# Reading a nanobody's interface with a ParE-like toxin

The target was a ParE-like toxin domain-containing protein from Enterobacterales, and the sequence used may represent just one domain of it. The site lay near its N-terminus, along a strand, the following helix and the adjoining loops. The binder was a 112-residue nanobody. All structures and binding changes described here were computed predictions rather than experimental observations.

Target sequence: MQLAEFRICQRATPSVVRKATRFIAAWQRGERIYKRLQTNGYIKIDIGPFWRLLSKDGGGHWHLMSHEAYNREIKK

Starting nanobody: EVQLVESGGGLVQAGGSLRLSCVASGIDISTNQMAWYRQPPGNERDWVATIYRGSISYADSVKGRFTVSRDNAKNTLYLQMNSLEPEDTATYYCWDILNDIWGQGTLVTVSS

This is the structural model for those sequences.
């Protein structure tokens, strides 16, 4: 199973990026570490209080962003 | 042995240009997700750019001035840095994100 693509959209430290890779791997193994947004069907993974992975296509592509950028993105 | 080795750093005047290289050995990086990070003196490593296949993203502070490219025949990742500013002074590192392999870094000093 290959790891799904993710893009860094914000100034993420290497520590945050490493966590993102581990969470994407967990998601690919079928772990329920994501939440589905009811309004638009997007899925997200929380990385602590300040970072989010967002997928608009059911896990095909992930975007690593700050919590603030995430809040703006989901309001669109 | 898997290694990433950066080179091309040095002292340059503000407004100048440098081209950094990251040569990989023991691993083929042509399709890997790679990043450039930099560490200013006394600070933590800070994201510069990411490349994955044909997709490249840049930090706002370098967008329009820095360009990432790669040469698959040489198994090499490049960072072309133009219009350098003193704030660009840092040690620059390449990173193979999924394999979690860093180079040793190459120092760039931009004088005013």
């Amino acid at each position: 199973m290959q790891l799904a693509e993710f893009r860094i959209c914000q100034r993420a430290t290497p520590s945050v990026v490493r966590k993102a890779t581990r969470f994407i791997a967990a998601w690919q193994r079928g772990e329920r570490i994501y939440k589905r947004l009811q309004t638009n069907g997007y899925i997200k993974i929380d990385i602590g209080p300040f970072w989010r992975l967002l997928s608009k296509d059911g896990g095909g592509h992930w975007h690593l962003m700050s919590h603030e950028a995430y809040n703006r993105e989901i309001k669109k | 042995e898997v290694q990433l080795v950066e080179s091309g750093g040095g002292l340059v005047q503000a407004g100048g240009s440098l081209r950094l290289s990251c040569v990989a050995s023991g691993i083929d990086i042509s399709t890997n997700q790679m990043a450039w990070y930099r560490q200013p003196p006394g600070n933590e490593r800070d994201w510069v750019a990411t490349i994955y296949r044909g997709s490249i993203s840049y930090a706002d502070s370098v967008k329009g001035r820095f360009t990432v490219s790669r040469d698959n025949a040489k198994n090499t990742l490049y960072l072309q840095m133009n219009s350098l500013e003193p704030e660009d002074t840092a040690t620059y590192y390449c990173w193979d994100i999924l394999n979690d392999i860093w180079g040793q870094g190459t120092l760039v000093t931009v004088s005013s």

Residues are numbered sequentially along each chain, without an antibody numbering scheme. Target residues are labelled as such, and all others belong to the nanobody. Each variant was built on and compared with the incumbent, the best design up to that point.

## 1. Gln33Trp + Thr50Met + Trp95Phe

With Gln33Trp + Thr50Met + Trp95Phe present, the nanobody's predicted hold on the target loosened greatly. Gln33 in CDR1 had packed against target Phe6 and hydrogen-bonded to its backbone, Thr50 in CDR2 had grazed target Ile8, and Trp95 in CDR3 had rested on the target helix. No reliable pose emerged, and the blame could not be divided among the mutations.

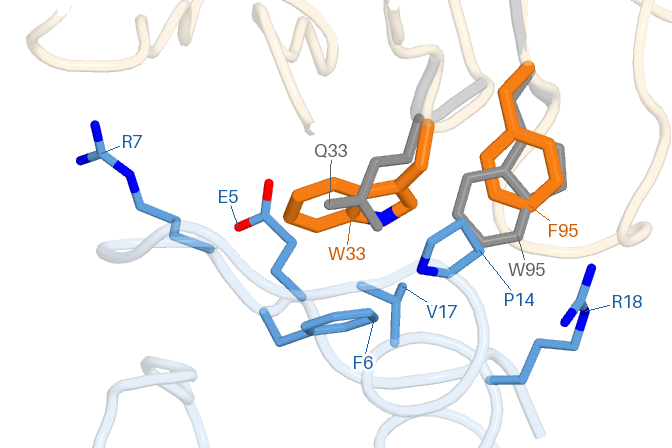
Gln33Trp and Trp95Phe laid onto the earlier pose near target Phe6, Pro14, Val17 and Arg18, with old side chains gray, new ones orange and target residues blue. Throughout, dashed lines are the polar contacts of just the one model drawn; the text goes by what most predictions agree on, which may be fewer bonds.

## 2. Thr50Asn + Ile56Ala + Ser57Arg

Thr50Asn + Ile56Ala + Ser57Arg seemed to hurt predicted binding. Within CDR2, Thr50 and Ile56 had made only glancing contacts, while Ser57 had hydrogen-bonded to target Arg7. An arginine there may have set positive charge against positive charge, but the variant's placement was too uncertain to tell.

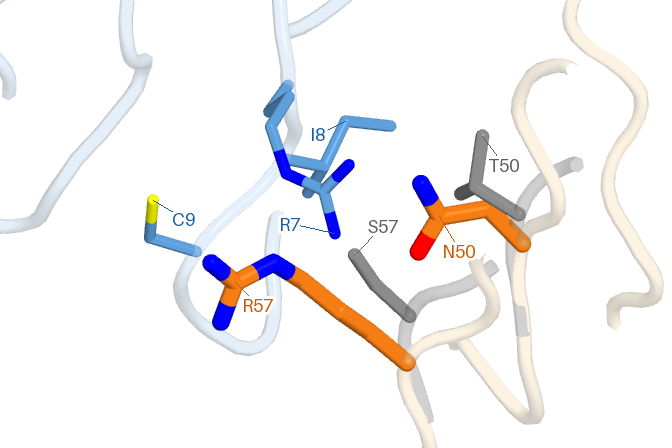
Ser57Arg and Thr50Asn beside target Arg7, Ile8 and Cys9.

## 3. Trp95Met

Trp95Met left predicted affinity far below the incumbent's. The tryptophan had covered target Pro14, Val17 and Arg18, and without it the complex could not be modelled with confidence. Methionine is also hydrophobic, but its narrow, flexible chain probably could not replace a broad, rigid ring.

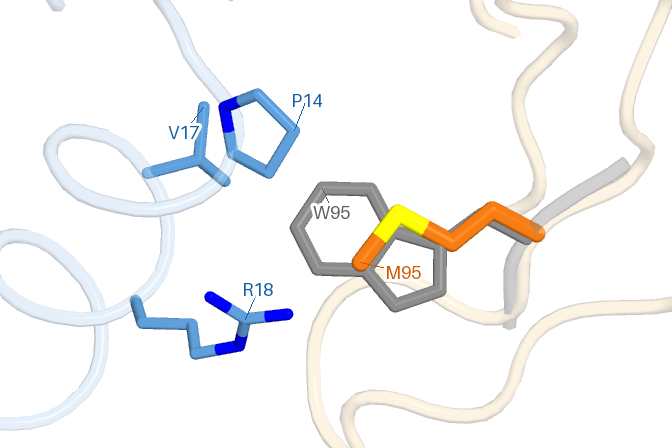
Trp95Met laid onto the earlier pose beside target Pro14, Val17 and Arg18.

## 4. Asp100Gly

What Asp100Gly produced was much weaker predicted binding. Asp100 in CDR3 had formed a salt bridge with target Arg18. Glycine removed that charge and added backbone flexibility, either of which might explain why no dependable pose remained.

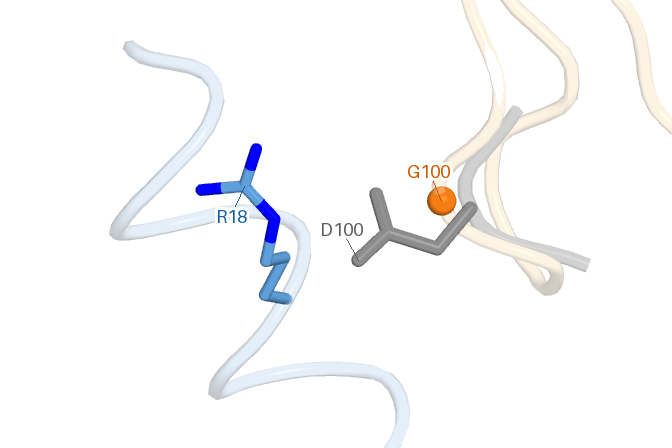
Asp100Gly laid onto the earlier pose beside target Arg18.

## 5. Ser55Asn + Ile56Tyr + Ile97Pro

Once Ser55Asn + Ile56Tyr + Ile97Pro was introduced, the modelled grip slackened sharply. In CDR2, Ser55 had hydrogen-bonded to target Arg7 and Ile56 had brushed it, while Ile97 in CDR3 had packed on target Val17. Proline may have distorted CDR3, though the three simultaneous changes and an unresolved pose left the cause open.

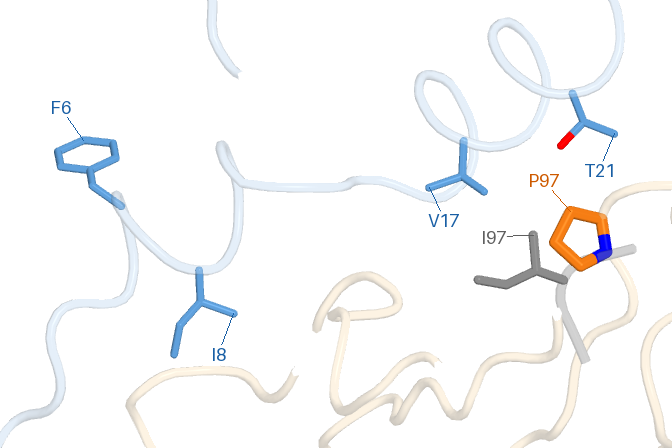
Ile97Pro with target Phe6, Ile8, Val17 and Thr21.

## 6. Asp100Tyr

Asp100Tyr appeared to do great harm to predicted binding, and gave no trustworthy pose. An aromatic ring can stack against arginine, but it cannot form the salt bridge that aspartate made with target Arg18. That both glycine and tyrosine fared badly suggested a need for the acidic group itself.

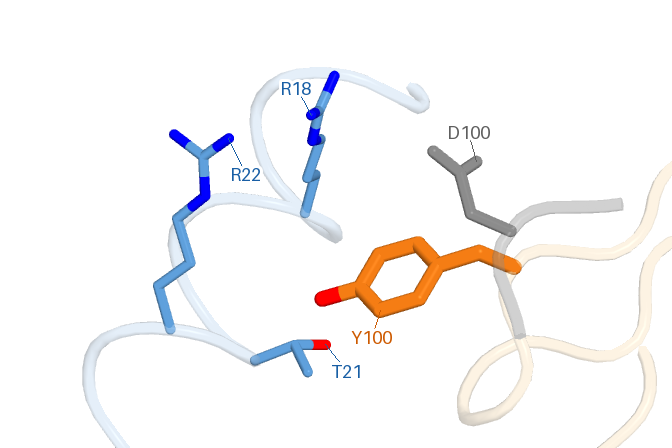
Asp100Tyr near target Arg18, Thr21 and Arg22.

## 7. Ile97Val

After Ile97Val, computed affinity was greatly diminished. Valine keeps isoleucine's branched, hydrophobic character but is one carbon smaller, and perhaps fell short of target Val17. With no firm pose to inspect, the contacts did not explain so large an effect.

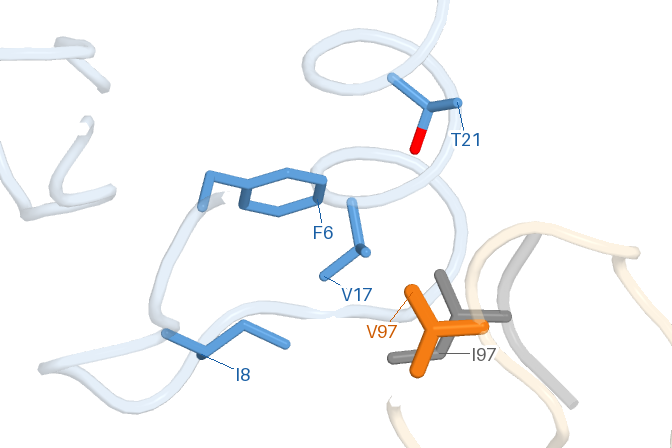
Ile97Val with target Phe6, Ile8, Val17 and Thr21.

## 8. Arg53Pro

The result of Arg53Pro was essentially unaltered predicted binding. Arg53 in CDR2 had only skimmed target Gln2 and Glu5. Proline still skimmed the latter, and neighbouring Tyr52 gained packing on target Arg7. The position seemed peripheral, and the mutation was not kept.

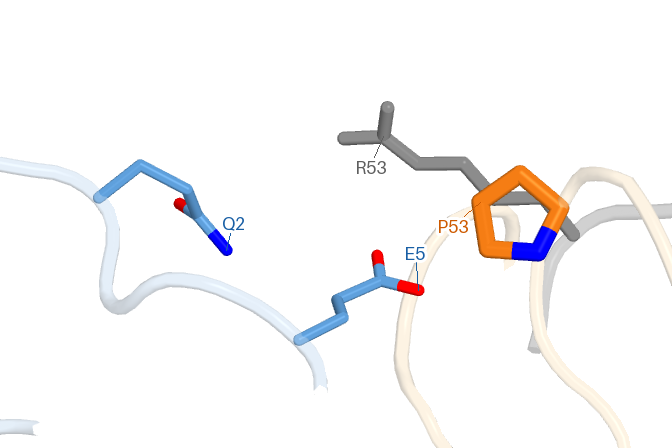
Arg53Pro beside target Gln2 and Glu5.

## 9. Gln33Tyr

With Gln33Tyr in place, the predicted hold tightened. Like glutamine, tyrosine packed on target Phe6 and hydrogen-bonded to its backbone, but it offered a ring that plausibly fitted this aromatic neighbour better. Elsewhere, Ser55 gained a hydrogen bond to target Glu5, Ser57 packed on target Arg7, and the Ile97 backbone bonded to target Arg18, although Leu98 lost its packing on target Leu3. This variant became the incumbent.

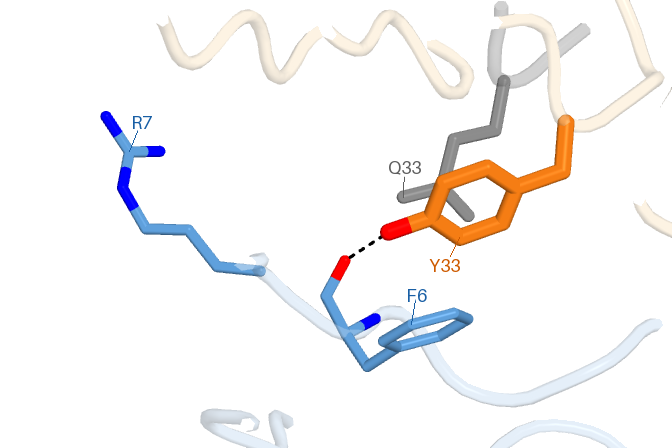
Gln33Tyr beside target Phe6 and Arg7.

## 10. Leu98Gln

Leu98Gln looked detrimental to predicted binding. Leu98 in CDR3 had packed on target Thr21 and hydrogen-bonded through its backbone to target Arg18. Glutamine did neither, merely grazing target Met1 and Leu3. Ser57 regained its hydrogen bond to target Arg7, while Ser55 lost its bond to target Glu5. A nonpolar side chain apparently kept the loop better seated on the helix.

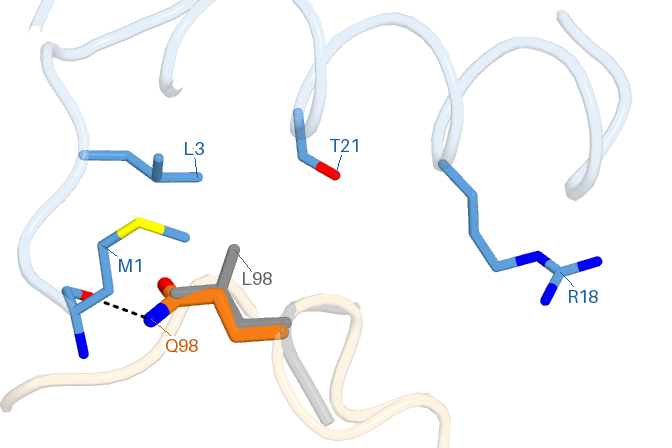
Leu98Gln with target Met1, Leu3, Arg18 and Thr21.

## 11. Ser55Tyr + Tyr58Phe

Ser55Tyr + Tyr58Phe raised predicted affinity above the incumbent's. Position 55 traded its hydrogen bond to target Glu5 for ring packing on target Leu3 and Ala4. Position 58, previously without a steady contact, formed a backbone hydrogen bond to target Arg7.

The pose also shifted. Tyr33 left target Phe6 for target Thr21 and Ala25 on the helix, framework Trp47 gained packing on target Arg7, and framework Tyr37 lost its hydrogen bond to the backbone of target Ala12. The benefit may have come from this overall reseating, and neither mutation was tested alone. Both were carried forward.

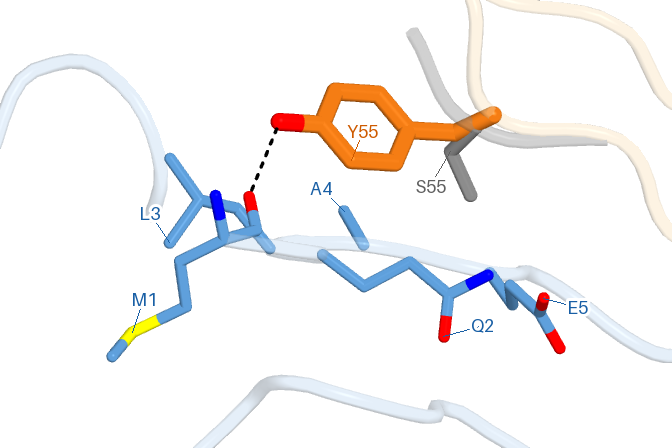
Ser55Tyr beside target Leu3, Ala4 and Glu5, with the old binder laid onto the new pose.

## 12. Asp100Trp

What came of Asp100Trp was far weaker computed binding, with no convincing pose. In the shifted incumbent, Asp100 had packed against target Arg18 without a steady salt bridge. Even so, a large neutral ring was a poor substitute, consistent with a preference for negative charge near that arginine.

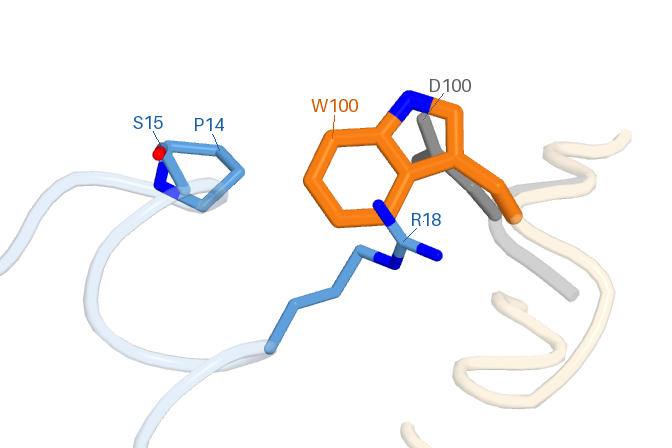
Asp100Trp laid onto the earlier pose near target Pro14, Ser15 and Arg18.

## 13. Ile29Leu

Given Ile29Leu, the modelled hold loosened. Neither residue at this CDR1 position touched the target steadily, so the contacts offered no explanation. An indirect effect on loop shape was possible.

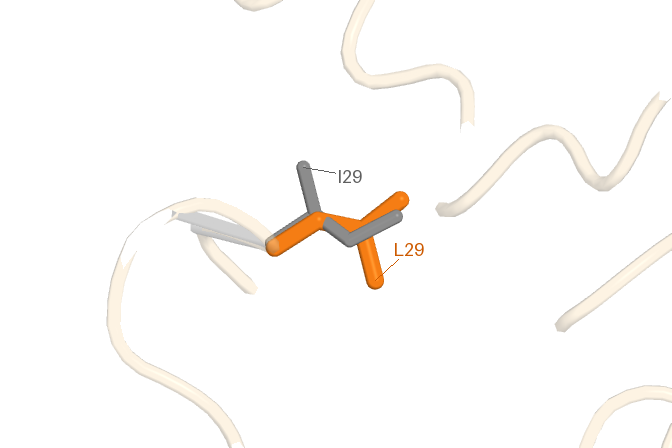
Ile29Leu, with no target residue close enough to draw.

## 14. Leu98Glu

Leu98Glu seemed to damage predicted binding severely, leaving the pose undetermined. Leu98 had been packing on target Thr21 and Arg22, with its backbone bonded to target Arg18. An acid might look attractive near arginines, but their side chains also have nonpolar stems. As with glutamine, losing hydrophobic contact probably outweighed any polar gain.

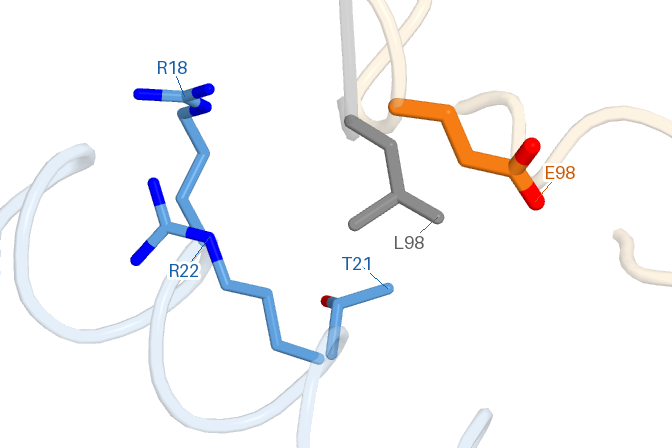
Leu98Glu laid onto the earlier pose near target Arg18, Thr21 and Arg22.

## 15. Trp95Val

Under Trp95Val, expected affinity fell far short of the incumbent's, and the nanobody found no clear placement. Trp95 had still spanned target Pro14, Val17 and Arg18. Every replacement tried here was smaller, suggesting that this patch needed the full indole ring.

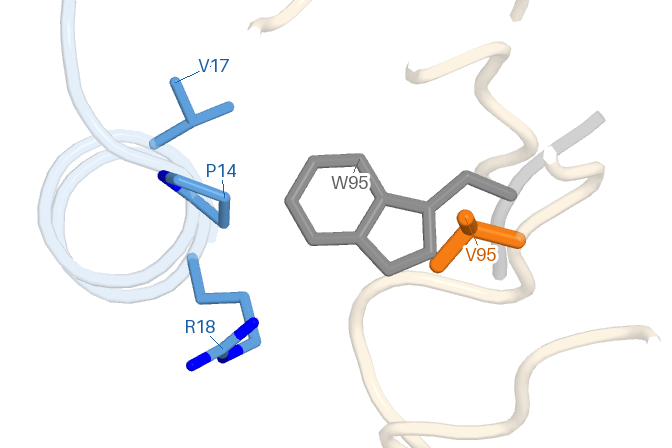
Trp95Val beside target Pro14, Val17 and Arg18.

## 16. Asp28Thr + Gly54Asp + Ser57Ala

Asp28Thr + Gly54Asp + Ser57Ala yielded tighter predicted binding. Positions 28 in CDR1 and 54 in CDR2 had no steady target contact before or after. Ser57 had hydrogen-bonded to the backbone of target Phe6 and packed on target Arg7, whereas alanine gave up the bond and packed on both target Glu5 and Arg7. A methyl group may have nestled well against the strand, but indirect help from the other mutations could not be excluded. All three entered the incumbent.

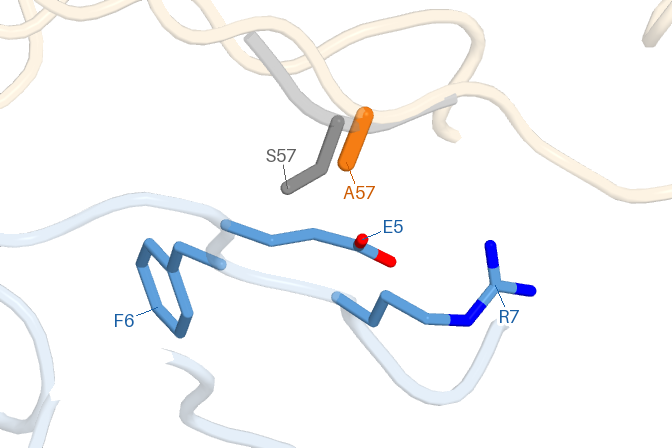
Ser57Ala beside target Glu5, Phe6 and Arg7.

## 17. Ile56Ala

With Ile56Ala added, the computed grip strengthened. Both side chains only brushed target Ala4, and the contact changes lay elsewhere. Tyr33 gained packing on target Leu3, Tyr52 hydrogen-bonded to target Gln28, and framework Asp46 formed a salt bridge with target Arg11. Meanwhile Tyr55 lost its packing on target Leu3, and Trp47 its backbone bond to target Gln10.

Trimming the side chain may have let CDR2 settle differently. The mutation was kept, a reminder that variant 2, which included it with other partners on an earlier design, had not revealed its individual effect.

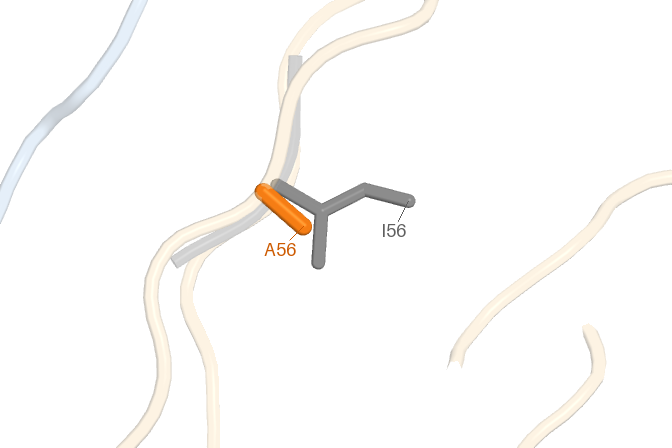
Ile56Ala, with no target residue near enough to be shown.

## 18. Tyr55Leu + Ile97Arg

Tyr55Leu + Ile97Arg appeared highly unfavorable for predicted binding. Tyr55 had packed on target Ala4, while Ile97 had packed on target Arg18 and Thr21 and bonded to the former through its backbone. The nanobody now adopted a different pose. Leu55 lay on target Arg36 and Gly58, and Arg97 packed on target Leu3, Trp27 and Gly60, hydrogen-bonding to the backbone of target Gly59 and Gly60. Repulsion from target Arg18 may have driven the move, though neither mutation was isolated.

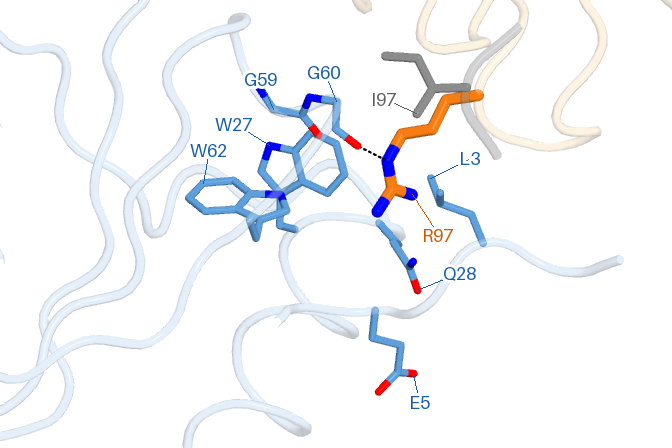
Ile97Arg near target Leu3, Trp27, Gly59 and Gly60, with the old binder laid onto the new pose.

## 19. Phe58Ile + Ile97Val + Asp100Ser

Phe58Ile + Ile97Val + Asp100Ser left modelled affinity much reduced, with no credible pose. The Phe58 backbone had bonded to target Arg7, Ile97 had lain against the helix, and Asp100 had once more been salt-bridged to target Arg18. The CDR3 changes echoed earlier setbacks, so little could be inferred about Phe58Ile itself.

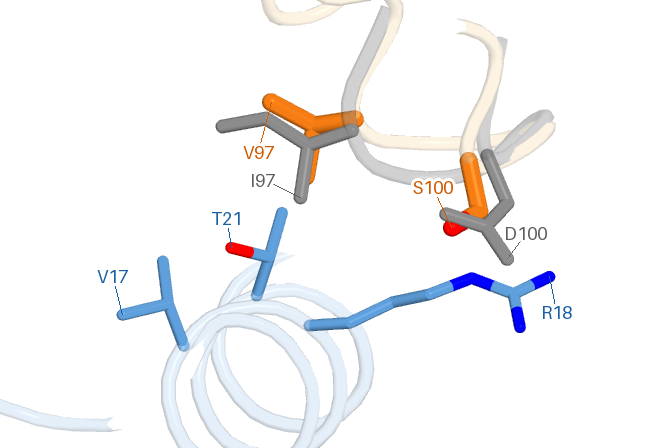
Ile97Val and Asp100Ser laid onto the earlier pose near target Val17, Arg18 and Thr21.

## The resulting design

Variant 17 was the best overall, with a confidently modelled interface and far better predicted binding than the start. It carried Asp28Thr + Gln33Tyr + Gly54Asp + Ser55Tyr + Ile56Ala + Ser57Ala + Tyr58Phe.

Final nanobody: EVQLVESGGGLVQAGGSLRLSCVASGITISTNYMAWYRQPPGNERDWVATIYRDYAAFADSVKGRFTVSRDNAKNTLYLQMNSLEPEDTATYYCWDILNDIWGQGTLVTVSS

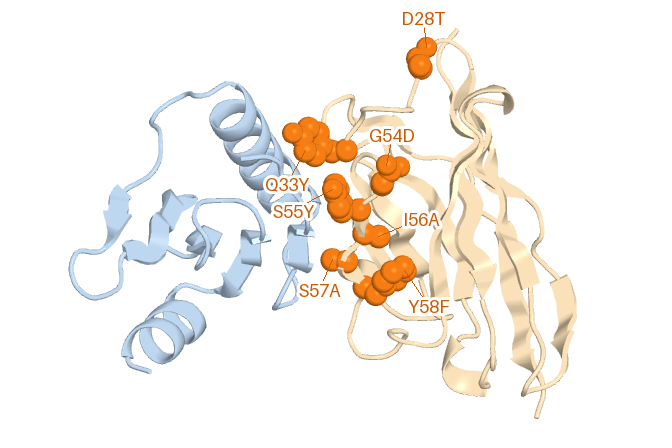
The final complex, with the target pale blue, the nanobody pale orange and side chains that differ from the start as orange spheres.

## What the predictions favored

On the target helix, the predictions favored the original CDR3: a broad tryptophan at 95 over target Pro14, Val17 and Arg18, hydrophobic Ile97 and Leu98 against target Thr21 with their backbones bonded to target Arg18, and an acidic Asp100 paired with that same arginine.

Gains came from CDR1 and CDR2. The favored design placed Tyr33 against target Leu3, Thr21 and Ala25, and Tyr55 on target Ala4. It had small alanines at 56 and 57, with Thr50 and the Phe58 backbone hydrogen-bonding along the target strand and Tyr52 reaching target Gln28. Framework residues also took part, although none was mutated. Trp47 and Trp102 supplied packing, while Asp46 and Asp60 paired with target Arg11 and Arg7, respectively, the latter despite the like charge of nearby Lys63.

The predictions argued against shrinking 95 or 97, making 98 polar, removing the acid at 100, or swapping Ile29 for leucine. On evidence from combined mutations only, they also discouraged arginine at 57 or 97, where the target already presented positive charge.